# Reading a Nanobody Interface on Barstar

An asparagine projects from a helix of Kribbella barstar, our target, and two loops of the starting nanobody hydrogen-bond to it through their backbones. Around it lie hydrophobic helix residues, strands and a phenylalanine-bearing tail.

Target sequence: MSYELVFWQQSASQTLDPESIYQELMDERGSVPGLNDIPVDAFLDALVASFPGASREANGASEWLTWVSPTQRAGLEVTWSRHHLRADCRGMSGDNMNRIVNVAIGLGCPLYDPQVGERFAFDGH

Starting nanobody: EVQLLESGGGEVQPGGSLRLSCAASGFTLFLYIMSWYRQAPGKQREWVSTIVLVGSTWYAESVKGRFTISRDNAKNTLYLQMSSLRAEDTAVYYCAKETVDIRNPGTPRVSVDYWGQGTLVTVKP

This is the structural model for those sequences.
Amino acid sequence: MSYELVFWQQSASQTLDPESIYQELMDERGSVPGLNDIPVDAFLDALVASFPGASREANGASEWLTWVSPTQRAGLEVTWSRHHLRADCRGMSGDNMNRIVNVAIGLGCPLYDPQVGERFAFDGH
Amino acid sequence: EVQLLESGGGEVQPGGSLRLSCAASGFTLFLYIMSWYRQAPGKQREWVSTIVLVGSTWYAESVKGRFTISRDNAKNTLYLQMSSLRAEDTAVYYCAKETVDIRNPGTPRVSVDYWGQGTLVTVKP
């Protein structure tokens, strides 16, 4: 069973419901007002540092990041846009998924967990 | 096995400086959310500072401008540089490895996974 983690950054004044933002991002029909560009290259660089052996792959115009654990029992697939990054986690431990969230926190891209419908922000405590 | 070992506490005059260290073993420190907390006699434990993978830092308002969190990745060690110390900074200081609980609805998003044993800082009257 996969576990999906989604990350975006919104302006301090944006109050749109997180599930509505998520649905708009996944639907690809248009931009979502109030979302900032995320630092995709910095995000990907930190993920590669966190998951040795991760690689960027491409098929035509599509690009993504993949990682498979040494035992091949866990895997990560990452896709992104200007406004969000999505991590699809298969068989990953909570510890491994926390490393993804740790990168995102430092880059100001709070987590949305669509499995529980909750937005997780870290702002110092 | 995760272990966190604090050192560097002691007695200091008001206005003085100390550097606390936290040697980590059993995990790669820079991949995780790492924090300092403190507990003064008769008070609740309070958050002091946090550092994350990409180097972003946060501070409690009471210590901003006086304390600096840092790390040495080669030594797997977290630091807290304290300056302009005051009597109210007297406390046991704790190193903490924090985690995000991403599988439970309504659960706190960042919480302490492992605590160190603490190191006492006493600022003389």

That asparagine is target Asn102. Numbering runs sequentially along each chain, not by an antibody scheme. All structures and binding effects here are computed, not measured, and may be mistaken. Each design mutates the baseline, the best nanobody so far, and its mutations carry forward only if it does better.

## CDR3 and the target's tail

Q: What happens if we change glutamate 98 to leucine and threonine 99 to glutamate?

A: Predicted binding is greatly reduced. These CDR3 residues hydrogen-bond to target His125 and Asn98, respectively. Losing those bonds may matter, but the variant has no reliable pose to inspect.

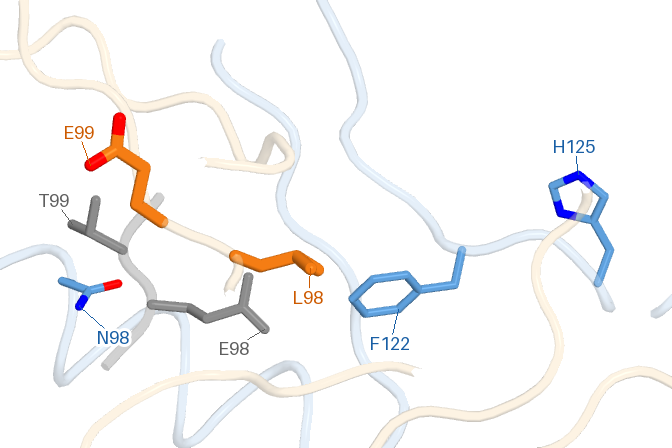
Glutamate 98 to leucine and threonine 99 to glutamate, with old side chains gray, new ones orange, and target Asn98, Phe122 and His125 blue. Throughout, dashed lines are the polar contacts of just the one model drawn; only those that persist from model to model count as bonds in the text.

Q: How about tryptophan 58 to aspartate, proline 105 to serine and arginine 109 to glutamate?

A: Together they are predicted to destabilize the complex severely, leaving its geometry uncertain. Binder Trp58, in CDR2, covers target Ile105, Phe122 and Gly124, a surface that probably suits a small charged group poorly. The two CDR3 residues only graze the target, but may share the blame.

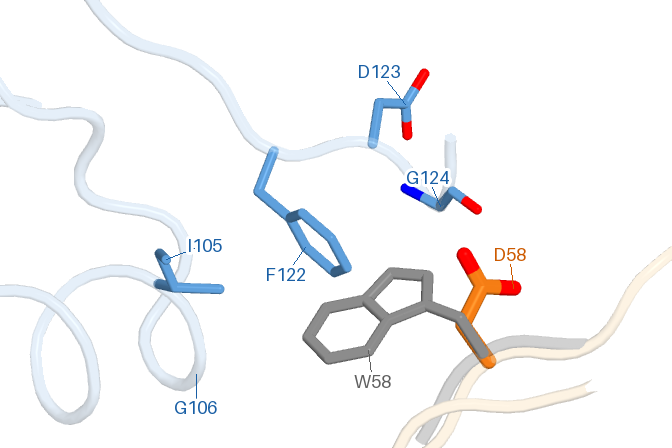
Tryptophan 58 to aspartate, overlaid on the earlier pose, with target Ile105, Phe122 and Gly124.

## The rim of the interface

Q: Suppose we change phenylalanine 30 to asparagine and proline 108 to aspartate?

A: This design is less likely to bind, by the model. Before and after, binder position 30 in CDR1 brushes target Asn102, and position 108 has no lasting contact. Binder Leu53 loses its packing against target Val103, suggesting an indirect effect.

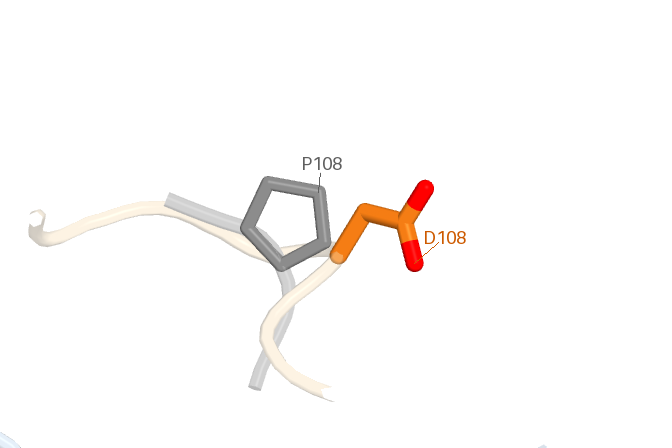
Proline 108 to aspartate, with no target residue near enough to draw.

Q: And valine 52 to threonine with arginine 109 to proline?

A: Predicted binding is sharply reduced, with no dependable pose. Binder Val52 lightly touches target Asn102, Ile105 and Gly106, while binder Arg109 skims target Phe120. Such faint contacts do not explain the loss.

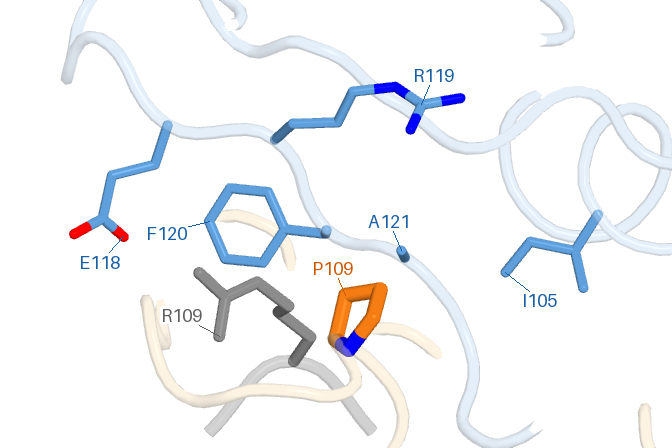
Arginine 109 to proline, with target Glu118, Arg119 and Phe120.

## CDR3 between helix and strands

Q: What does isoleucine 102 to tyrosine do alone?

A: The model finds it far less likely to bind and cannot place it reliably. Binder Ile102 nestles against target Leu5, Met97 and Leu111, with its backbone bonded to target Tyr3. A larger ring with a polar tip probably does not fit this hydrophobic recess.

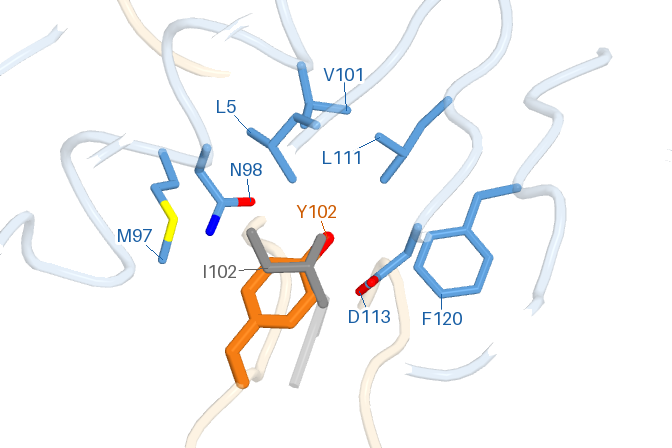
Isoleucine 102 to tyrosine, overlaid on the earlier pose, with target Leu5, Met97 and Leu111.

Q: What of valine 100 to isoleucine with aspartate 101 to asparagine?

A: Predicted binding is improved, and both mutations enter the baseline. Binder Ile100 keeps valine's backbone bond to target Asn98 and contact with Val101, and now reaches target Ile105 and Phe120. Binder Val110 also gains that phenylalanine. Fuller hydrophobic packing is a plausible cause, though removing the charge at position 101 may help even without a steady contact.

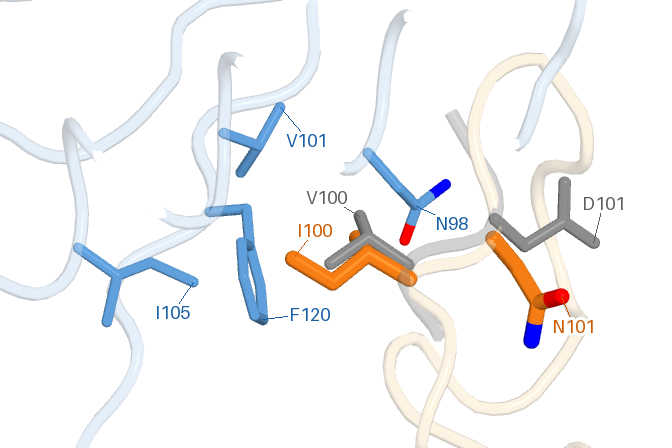
Valine 100 to isoleucine and aspartate 101 to asparagine, with target Asn98, Val101, Ile105 and Phe120.

## CDR2 and CDR3 around the central helix

Q: Where do leucine 53 to glycine, tryptophan 58 to glutamate and valine 110 to proline lead?

A: They are predicted to destabilize the complex greatly, and no trustworthy pose emerges. In the baseline, Leu53 meets target Ala46 and Val103, while binder Trp58 and Val110 both lean on target Phe122. Several hydrophobic contacts are at stake, so we cannot single out one mutation.

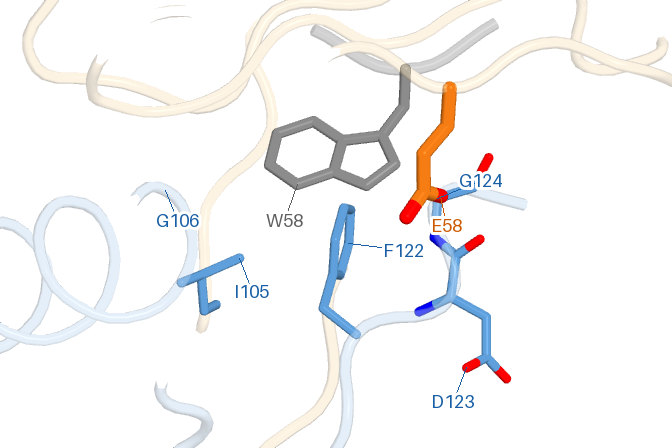
Tryptophan 58 to glutamate, with target Ile105, Phe122 and Asp123.

Q: What if we pair valine 52 to asparagine with isoleucine 100 to serine?

A: Binding becomes much less likely, by the model, and the pose is unresolved. Small, polar serine probably cannot replace isoleucine against target Val101, Ile105 and Phe120, though the mutation at lightly contacting position 52 may contribute.

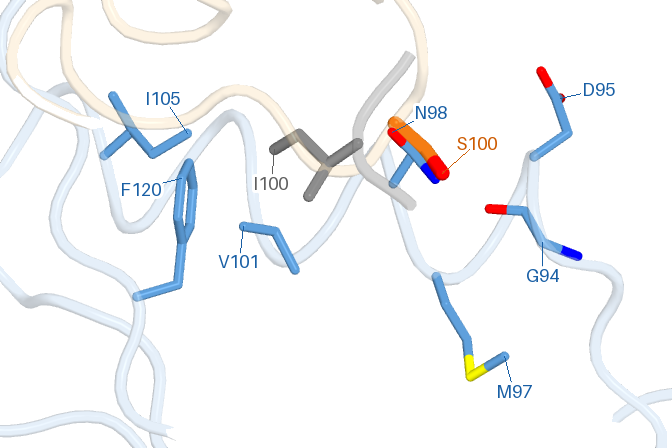
Isoleucine 100 to serine, overlaid on the earlier pose, with target Val101, Ile105 and Phe120.

Q: How do leucine 53 to valine, isoleucine 100 to asparagine and arginine 103 to leucine fare?

A: Predicted binding is heavily reduced, without a credible pose. Another polar group at binder position 100 is one suspect. Also at risk are Leu53's helix contacts and Arg103's packing against target Tyr3 and Met97.

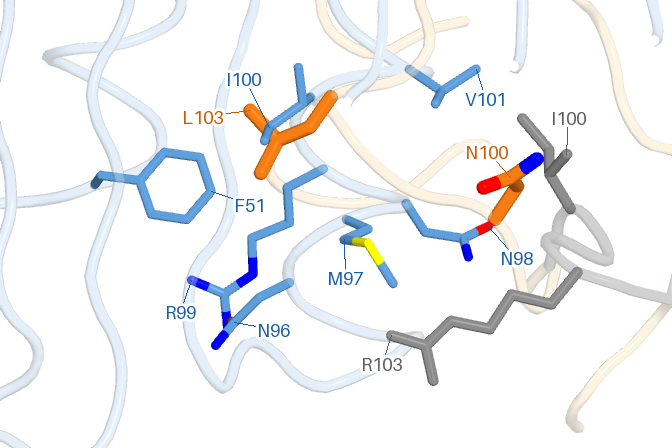
Isoleucine 100 to asparagine and arginine 103 to leucine, overlaid on the earlier pose, with target Met97, Asn98 and Val101.

Q: What about arginine 109 to proline by itself?

A: It is predicted to destabilize the complex strongly, leaving no clear placement. Since the arginine only skims target Phe120, proline may act by restricting CDR3's backbone. This mutation could also account for the earlier result with threonine at position 52.

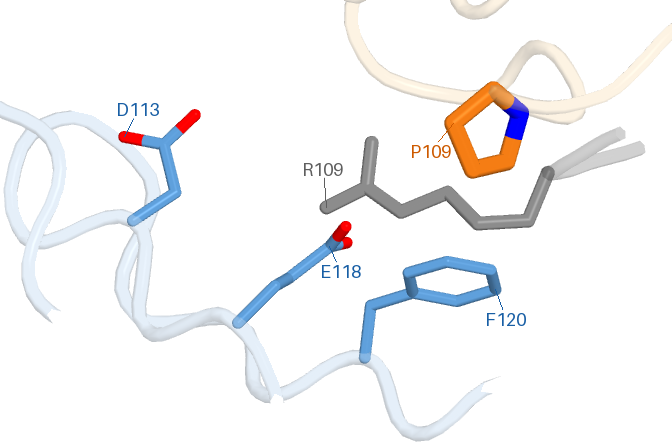
Arginine 109 to proline, overlaid on the earlier pose, with target Asp113, Glu118 and Phe120.

Q: Suppose we take valine 54 to phenylalanine and isoleucine 100 to leucine?

A: By the model, this design is far less likely to bind, and its arrangement is uncertain. Binder Val54 rests on target Gly106 and Leu107, and binder Ile100 on target Val101, Ile105 and Phe120. Both replacements are hydrophobic, so shape probably matters at one site or both.

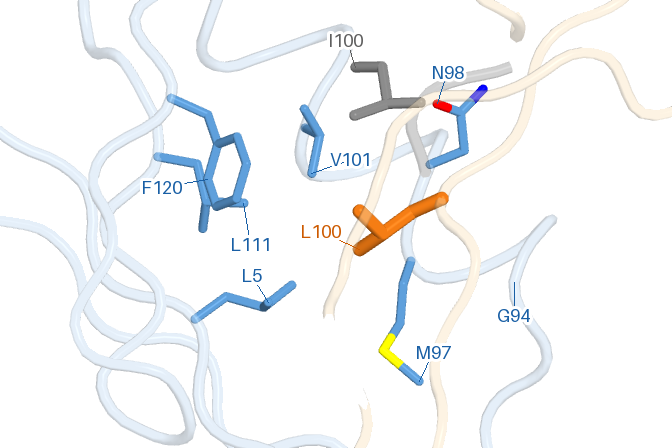
Isoleucine 100 to leucine, with target Asn98, Val101 and Phe120.

Q: What follows from leucine 53 to histidine, valine 54 to leucine and isoleucine 102 to leucine?

A: The trio is predicted to stabilize the complex and carries forward. Binder His53 keeps leucine's contacts and adds a hydrogen bond to target Ser50. Binder Leu54 trades target Gly106 for Ala46 while keeping Leu107. Binder Leu102 retains target Met97, packs against Leu5, and meets Tyr3 through a backbone bond instead of packing. Other contacts come and go, so the credit stays with the group.

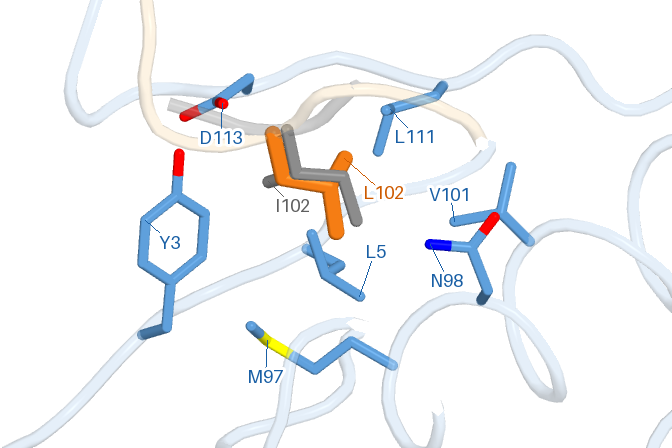
Isoleucine 102 to leucine, with target Tyr3, Leu5 and Met97.

Q: And leucine 102 to proline?

A: Predicted binding is greatly reduced, and no pose is convincing. Proline lacks both a backbone amide hydrogen and leucine's reach, so it may disrupt the bond to target Tyr3 and the packing against target Leu5 and Met97.

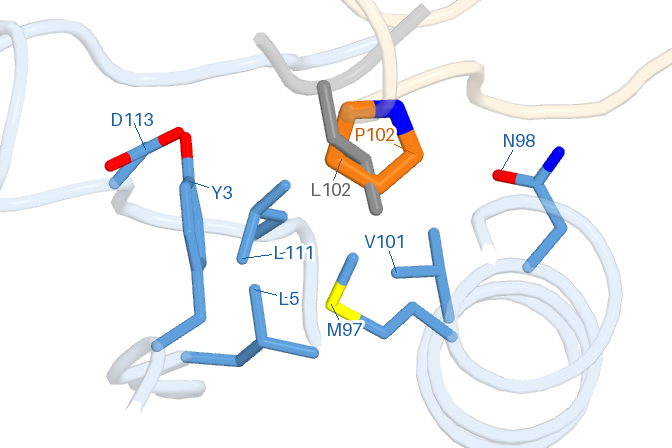
Leucine 102 to proline, with target Tyr3, Leu5 and Met97.

Q: What does histidine 53 to glycine do?

A: It makes the nanobody more likely to bind, by the model, and joins the baseline. Contacts with target Ala46, Ser50 and Val103 disappear, but the backbone bond to target Asn102 survives, and binder Phe30 gains one as binder Tyr32 loses its own. Glycine may let the loops settle more comfortably. Its earlier poor showing now points toward the accompanying mutations, although the baseline differs.

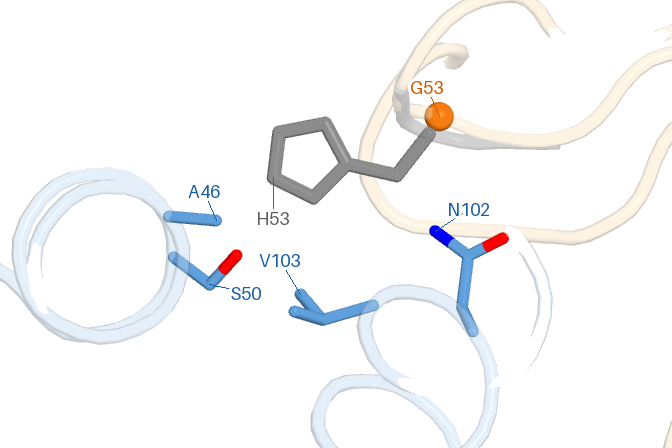
Histidine 53 to glycine, with target Ala46, Ser50, Asn102 and Val103.

Q: How about valine 52 to tyrosine, isoleucine 100 to valine and arginine 103 to phenylalanine?

A: The combination is predicted to destabilize the complex severely. Binder Tyr52 adds target Phe122, and binder Phe103 spreads from target Tyr3 onto Leu5, Met97 and Leu111. But the pose shifts: position 100's backbone bond moves from target Asn98 to Asn102, and CDR1 loses contacts with target Ser50, Arg99 and Asn102. The new contacts apparently cannot repay that displacement.

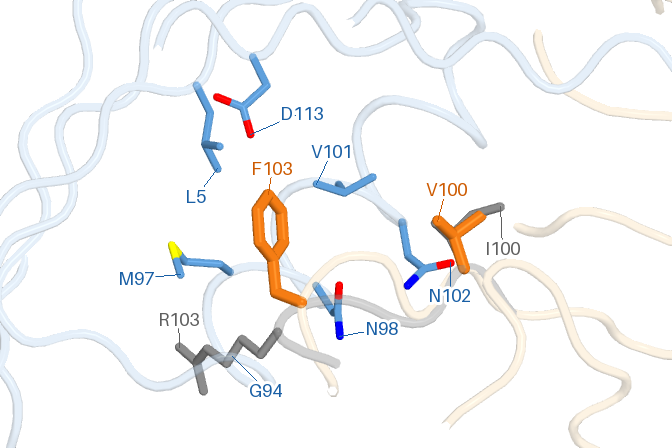
Arginine 103 to phenylalanine and isoleucine 100 to valine, with the old binder overlaid on the new pose beside target Leu5, Met97, Asn98 and Asn102.

## The whole interface

The best design carries Gly53, Leu54, Ile100, Asn101 and Leu102. Its predicted binding is greatly improved over the start, and its interface is modelled with confidence.

Final nanobody: EVQLLESGGGEVQPGGSLRLSCAASGFTLFLYIMSWYRQAPGKQREWVSTIVGLGSTWYAESVKGRFTISRDNAKNTLYLQMSSLRAEDTAVYYCAKETINLRNPGTPRVSVDYWGQGTLVTVKP

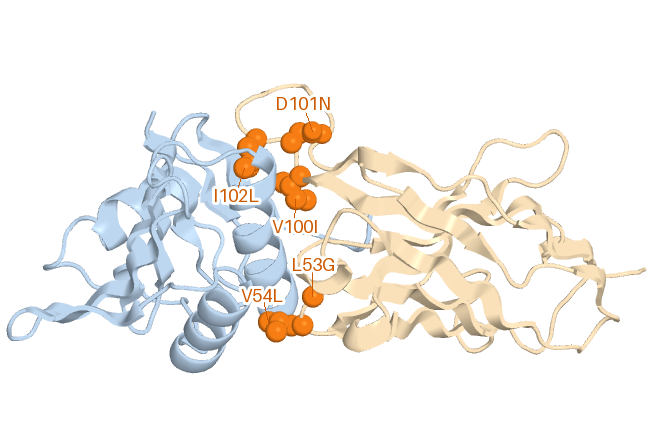
The final complex, with the target pale blue, the binder pale orange and side chains that differ from the start as orange spheres.

What does this target want? The predictions favor backbone hydrogen bonds from binder positions 30, 31 and 53 to target Asn102, and from position 100 to target Asn98. Around these they favor fitted aliphatic side chains: isoleucine at 100 against target Val101 and Phe120, leucine at 102 against target Leu5 and Met97, and leucine at 54 against target Ala46 and Leu107, though none is introduced alone. At binder position 53, glycine beats histidine.

They also favor keeping binder Trp58 and Val110 over target Phe122, and binder Arg109, which forms salt bridges with target Asp113 and Glu118 in the final model. The clearest things to avoid in the binder are proline at 102 or 109 and tyrosine at 102. Combined mutations also argue, less directly, against polar residues at 100, acids at 58, and aromatic rings at both 52 and 103.